# Refining a helical minibinder against a Bifidobacteriaceae DNA-binding protein

The starting design is a 70-residue minibinder that lays its third helix across a mostly helical surface of a Bifidobacteriaceae DNA-binding protein, with its first helix touching alongside.

Target sequence: MSRQSNSTTDFLSRTPRKGSPREKALRACITDERLATYNYEAQRRSCPALELYLWDHDMASACMGDIAILEVALRNRMDRQLSLLALEQNGTEDWYMAGLQFDDRTQYQIREAWNHLTPHQRKNHTHGHLIASLTFGFWRNLLEDGGTIHTKWPDQRRADYENDLWRKGLDKTFSNGRQYARAVEERWTRKYALDIVKTVHALRNRVAHHEPLVNGIPLPGENRRIALENATQACFALAMILDRDLHAWLMDNSKMKLVLEHELKPNE

Starting design: MEVNIDGEMKKVLSKMSPEEREKFKKALEEKLKQAKEKGLDEEEAYIRMMLAIAKFYKEYMESKRKKKKK

Folding the sequences together gives this model.
């Protein structure tokens, strides 16, 4: 189906005609208050706020689909490296019960995932079910420094994910990481990998909370936003550091790429 | 090595003038020459090529927008 291309009023065919009953109904459902959150960007782009809202909706939908593929790939590759580590250290691939030195937050998240399994799942294909239930944030957290391990007084410790996970093999999750970092003139470090993953996670969360994408993506704990284009570039960077063929597939099939090519750009 | 050029980039490349295509081809050949001279491993060379193609595409599309003025 061919797409109508009109740079200011109907860049996607789904925008209702101005003044129509369908437009009035849609605006009433969204509310003027919600549409007003788009006013600044709509003015900068010389387009109606409703049109920008609908584009942002299409972009959010595209992000969700593309990031889901990246999440599955990231999860499965991290799971593999943790399984190998646990097997080497403790004779089991079930790393979530193998005595690895996880912080309190990680242990809690594992317990909650376990508690949500059915009795059948706890007895059959348990590893796969548990892994599938862990959130994007869980996997991102394993790339951080590591937090408190509550121990009996007076011995309280911190997890050391750099030395106990990353350097022990978790870095192999990112088979192209070193090559990518060199290509962009950056050092390949756990923190560099984390920056990429953290950006993808921030975009995913913004989409999941139905927040506008056109005004930038806030990074947790930072007093700034990154541009949507840069956040989507982090998605392709993540694909590349994970696997060249995954990146090639995403380049050919990305819904984000398709929607971005029809973005109404700010005036220069 | 074969470099992945997505379908939308292929459409734009097919519409370039002969002069524009030659400029793109020369830029790509120079990046390949630089990679060979540096002795880069295959994966790093591939990644550098993909980044160069993306940069050229972005600059070309921005150049077309400024000339056409929408």

All structures and binding effects here are computed, and none is measured in a laboratory. Residues numbered up to 70 are the binder's, and higher numbers are the target's.

The binder's Y46 and I47 rest against target M240, while E43 and E44 form salt bridges with target R244 and R182. Elsewhere, D6 pairs with target K257, and K58 with target E229. Each round is compared with the working design, the best one so far.

## The target-facing side of helix 3

Round 1 combines E42M, Y46R and K58R, and predicted binding is weaker. The variant has no reliable pose. Y46 had been lying against target M240 and R244, so an arginine there may trade useful packing for charge repulsion, though the replacements cannot be judged separately.

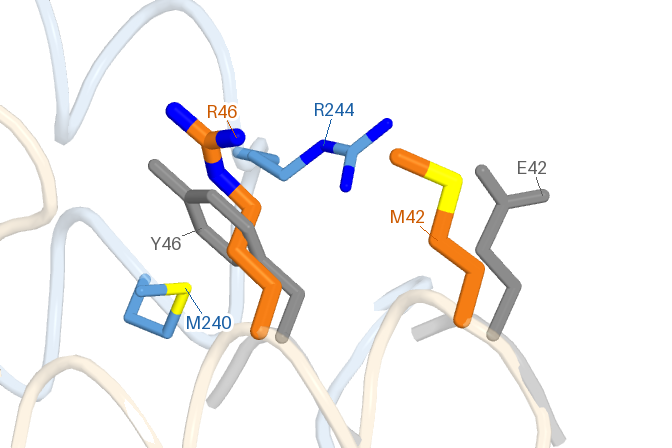
Y46R and E42M near target M240 and R244, with old side chains gray, new ones orange and target residues blue. The close-ups each come from a single predicted structure, whose polar contacts are dashed; the text goes by what most predictions agree on, which may be fewer bonds.

Round 2 tries M50Y alone, which gives stronger predicted binding. The methionine only grazed target H247, whereas the tyrosine packs against both H247 and M240. Its broad ring probably covers this patch more fully. Y50 joins the working design.

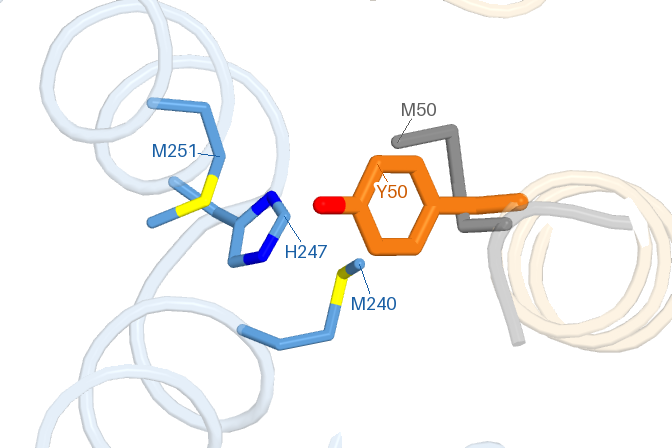
M50Y beside target M240, H247 and M251.

With E44D in round 3, predicted binding is much weaker, and no dependable pose emerges. The glutamate lay along target Q179 and R182 and formed a salt bridge with the arginine. Aspartate keeps the charge but is one carbon shorter, which suggests that reach matters here.

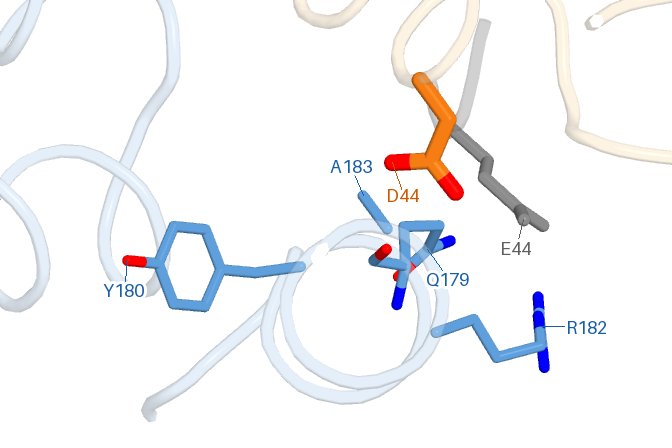
E44D near target Q179, Y180, R182 and A183.

A52K, in round 4, also leaves predicted binding far weaker. The alanine had no lasting target contact and the variant's placement is uncertain, so contacts offer no explanation. A long, charged side chain might disturb the binder's own fold.

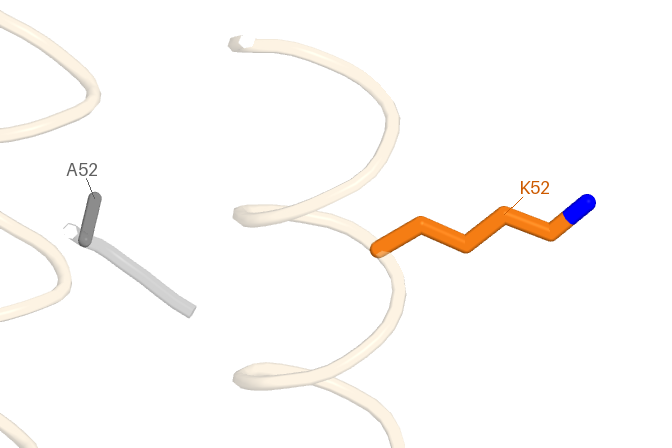
A52K, with no target residue close enough to draw.

## Helix 1 and the ends of helix 3

Round 5 makes the single replacement M61R, and predicted binding comes out weaker. Unlike the methionine, the arginine touches target E261, though without a salt bridge. E44 also gains contact with target A183, and E8 is no longer near the like-charged E261. These changes look helpful and do not account for the result.

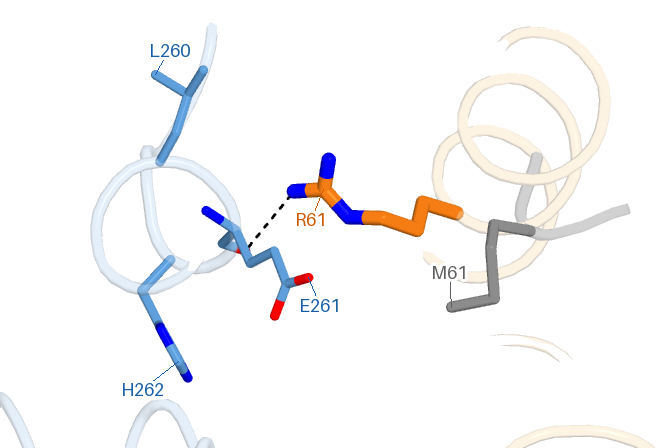
M61R beside target L260, E261 and H262.

In round 6, D6Q, E43Y and Y50M together make predicted binding much weaker. No trustworthy pose remains. The replacements remove the charges that paired with target K257 and R244, take away the glutamate that hydrogen-bonded to target N176, and undo round 2. Any of these could contribute.

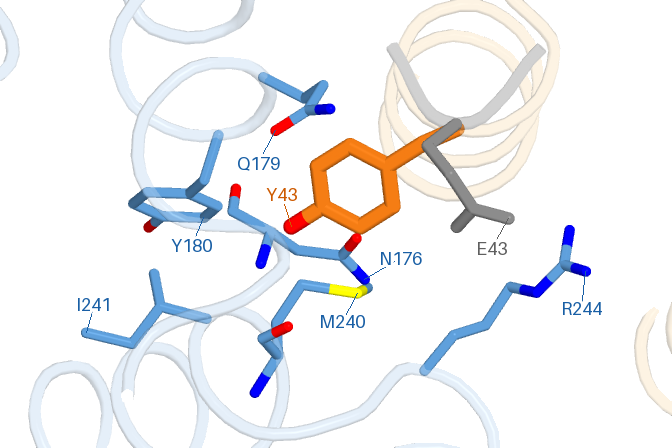
E43Y among target N176, Q179, Y180, M240 and R244.

Round 7 brings N4D, I5V and D6R, and predicted binding is far weaker, again without a clear pose. N4 had rested on target A248, and I5 only brushed D252. D6R puts a positive charge where an acid had paired with target K257, a plausible but unproven cause.

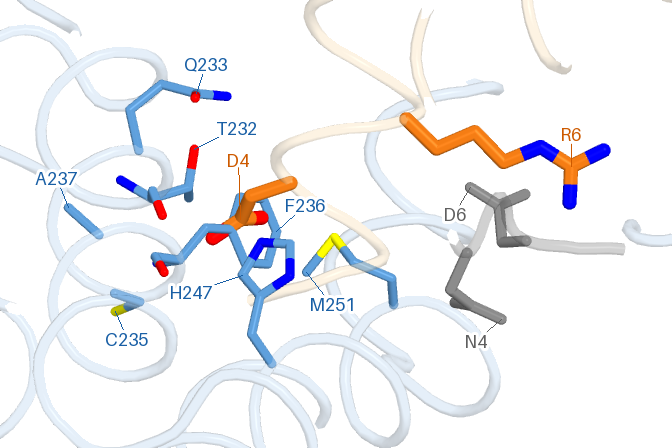
D6R and N4D, with target residues including F236, H247 and M251.

Round 8 groups A45I, A54D and M61R, for much stronger predicted binding. R61 now packs on target E261 and hydrogen-bonds to its backbone. Neither position 45 nor 54 holds a steady target contact, before or after. N4 gains hydrogen bonds to target D252 and the A248 backbone, and D41 gains one to Q179, while the I47 contact with A183 and the K58 bridge to E229 disappear.

Since M61R alone was unfavorable, the gain seems to need one or both companions, perhaps through a change in how the helices sit. All three enter the working design.

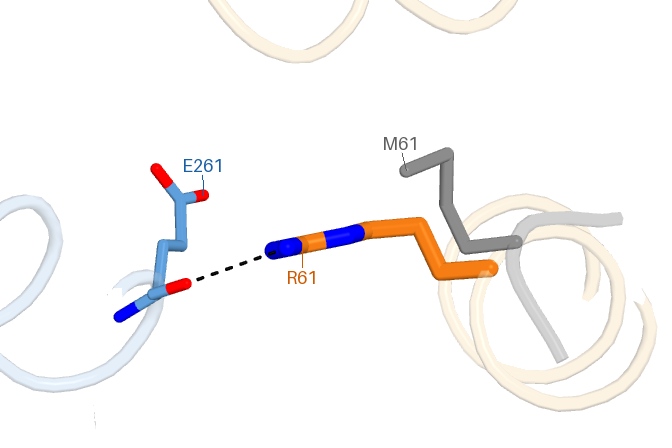
M61R next to target E261.

## The middle of the interface and its flanks

For E43D, I47L and K58M in round 9, predicted binding is far weaker and the pose is uncertain. E43 had bridged to target R244, I47 had nestled among N176, Q179, Y180 and M240, and K58 only skimmed Q233. The first two replacements preserve chemistry while altering length or branching, so a close geometric fit may be needed.

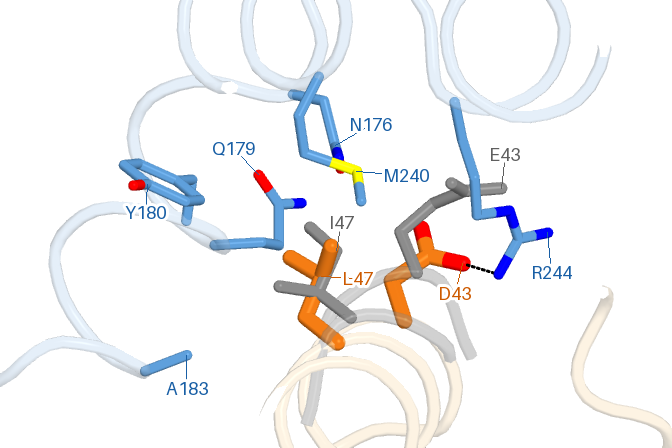
I47L and E43D near target N176, Q179, Y180, M240 and R244.

Round 10 tests R48Q, Y50L and L51M. Predicted binding is much weaker, with no convincing placement. R48 had leaned on target A183, and L51 lightly touched A183 and V184. Losing the Y50 ring from M240 and H247 is a reasonable suspect given round 2, but it is not isolated here.

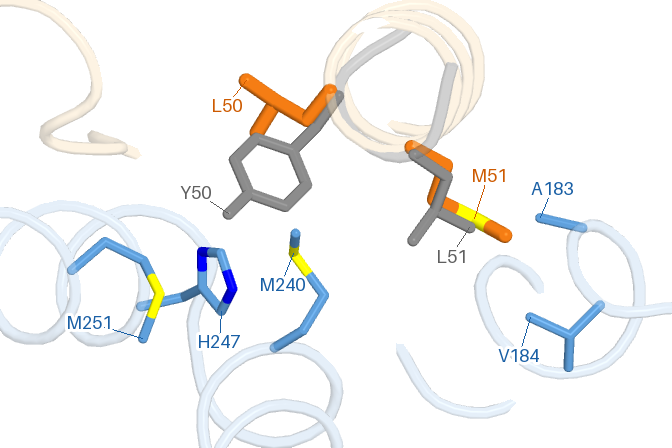
L51M and Y50L near target A183, V184, M240, H247 and M251.

D6E, E8R and I47V follow in round 11, where predicted binding turns out far weaker and no pose is dependable. E8R should relieve repulsion from target E261, but any benefit is hidden. The smaller valine may underfill the space by target Y180 and M240, and a longer acid at 6 may fit less well against M251 and K257.

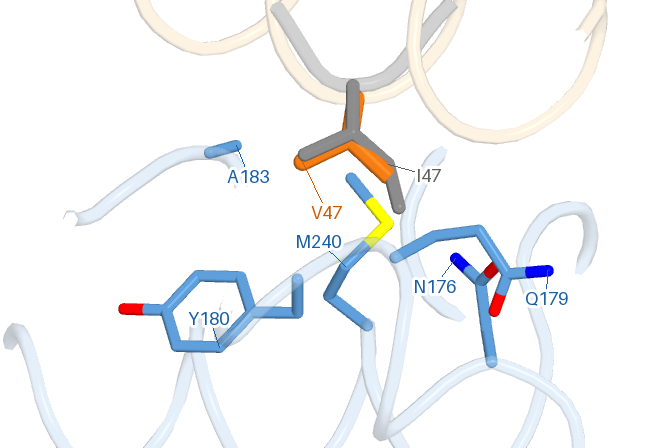
I47V among target N176, Q179, Y180, A183 and M240.

Round 12 introduces E44Q, Y46D and K69S, making predicted binding much weaker. The variant lacks a credible pose. Glutamine keeps the length of E44 but cannot form its salt bridge to target R182, and aspartate lacks the ring that Y46 laid on M240 and R244. K69 had only grazed target N267, so it seems the least likely cause.

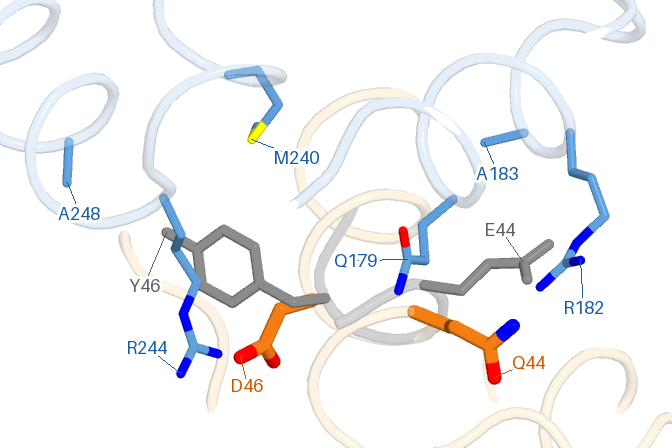
E44Q and Y46D near target Q179, R182, M240 and R244.

## The N-terminal region

Round 13 combines E2D, G7R and F56L, and predicted binding is stronger. D2 forms a salt bridge with target R244, where E2 had no steady contact. R7 pairs with target D252, which the glycine scarcely reached. Position 56 has no steady target contact either way.

Nearby, E8 gains a bridge to target K257 but approaches the like-charged D252, and K11 hydrogen-bonds to the M251 backbone. N4 loses its hydrogen bonds, and D6 its packing on M251. Better charge pairing probably helps, though no single replacement can take the credit. The working design keeps all three.

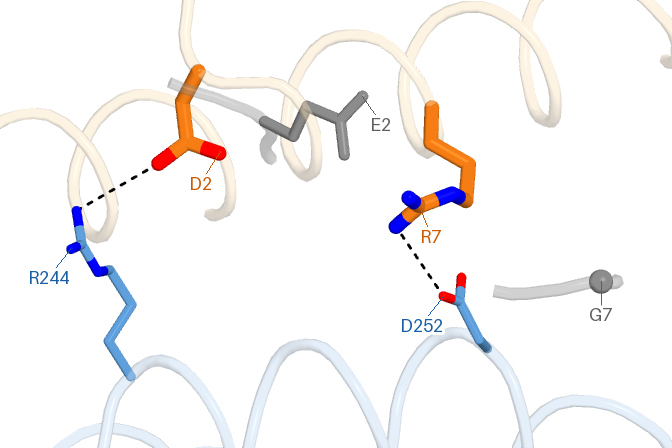
G7R and E2D with target D252 and R244.

## Helix 3 and the stretch before it

With D41N, E42M and E44W in round 14, predicted binding is far weaker and no reliable pose is found. D41 had hydrogen-bonded to target Q179, E42 had by now come to pair with R244, and E44 still paired with R182. Stripping these acids from a positively charged patch is a likely cause.

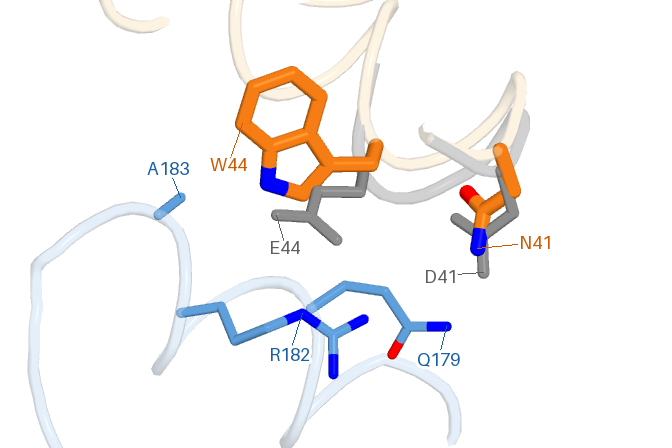
E44W and D41N near target Q179, R182 and A183.

Round 15 makes Y50W, L51I and Y57L, and the result is much weaker predicted binding. Tryptophan touches the same target residues as Y50: M240, H247 and M251. But L51 had packed on Y180 and M240, whereas I51 merely brushes A183 and V184, and L57 loses the tyrosine's hydrogen bond and packing with E261. D2 also lets go of target R244, and K11 of M251 and D252. The losses point toward positions 51 and 57 without clearing the tryptophan.

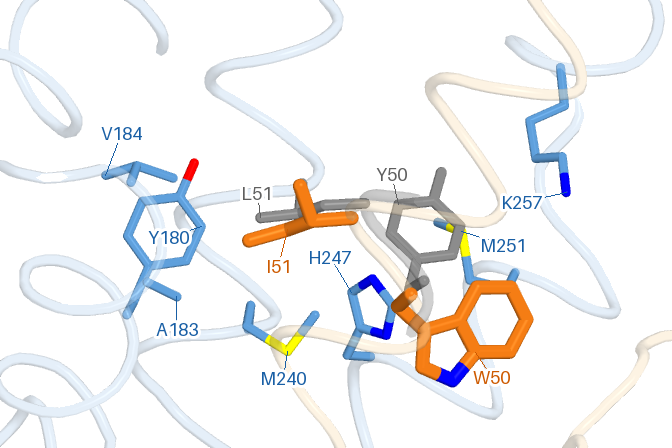
Y50W and L51I near target Y180, A183, V184, M240, H247 and M251.

D41V stands alone in round 16, and predicted binding is far weaker, with the pose left uncertain. Valine cannot make the aspartate's side-chain hydrogen bond to target Q179, and it may also suit this loop poorly.

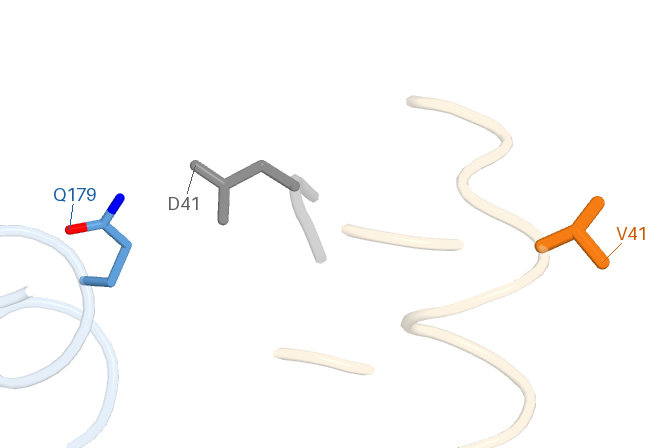
D41V beside target Q179.

In round 17, E37A leaves predicted binding essentially unchanged. Neither side chain at this helix 2 position keeps contact with the target, which fits the result. The working design retains E37.

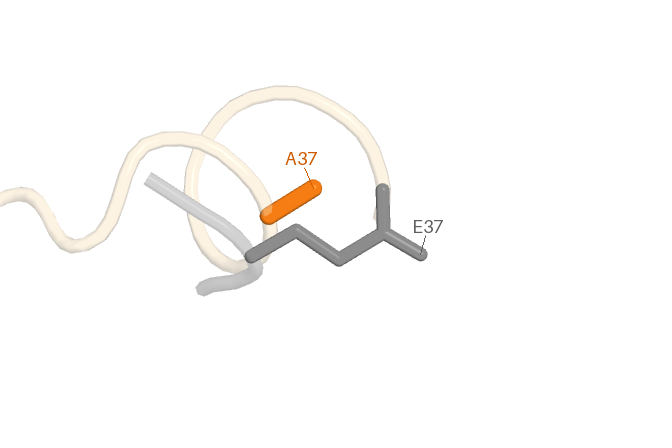
E37A, with no target residue near enough to show.

## What the target wants from a binder

The best design overall comes from round 13 and carries E2D, G7R, A45I, M50Y, A54D, F56L and M61R. Its predicted binding is much stronger than the start's, and its interface is modelled with confidence.

Final design: MDVNIDREMKKVLSKMSPEEREKFKKALEEKLKQAKEKGLDEEEIYIRMYLAIDKLYKEYRESKRKKKKK

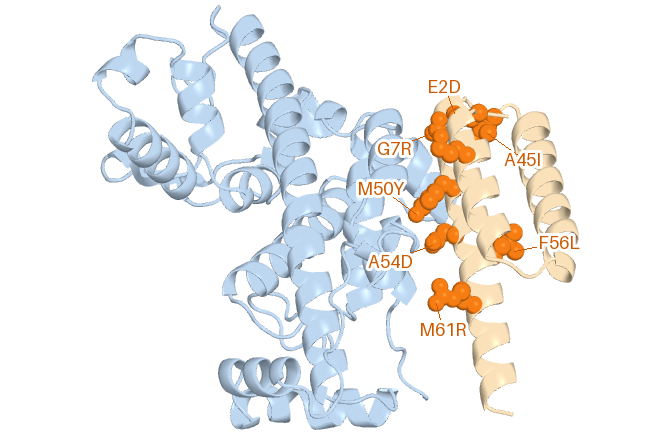
The final complex, with the target pale blue, the binder pale orange and side chains that differ from the start as orange spheres.

The predictions favor a hydrophobic and aromatic center: Y46 against target R244 and H247, I47 and L51 against Y180 and M240, and Y50 across M240, H247 and M251. Tyrosine at 50 has the most direct support.

Beside that center, they favor acids facing target Q179, R182 and R244. Single replacements support aspartate at 41 and the longer glutamate at 44, while D2, E42 and E43 all pair with R244. The target's acidic side is met by bases, with R7 and K11 at D252, and K15 and R61 at E261, where Y57 also hydrogen-bonds. R61 is favored only as part of the round 8 combination.

The changes to avoid, by these predictions, are shortening E44, making position 41 hydrophobic and putting lysine at 52. Neutralizing the acidic patch or reshaping the central side chains, even conservatively, also looks risky, although that evidence comes mostly from grouped replacements.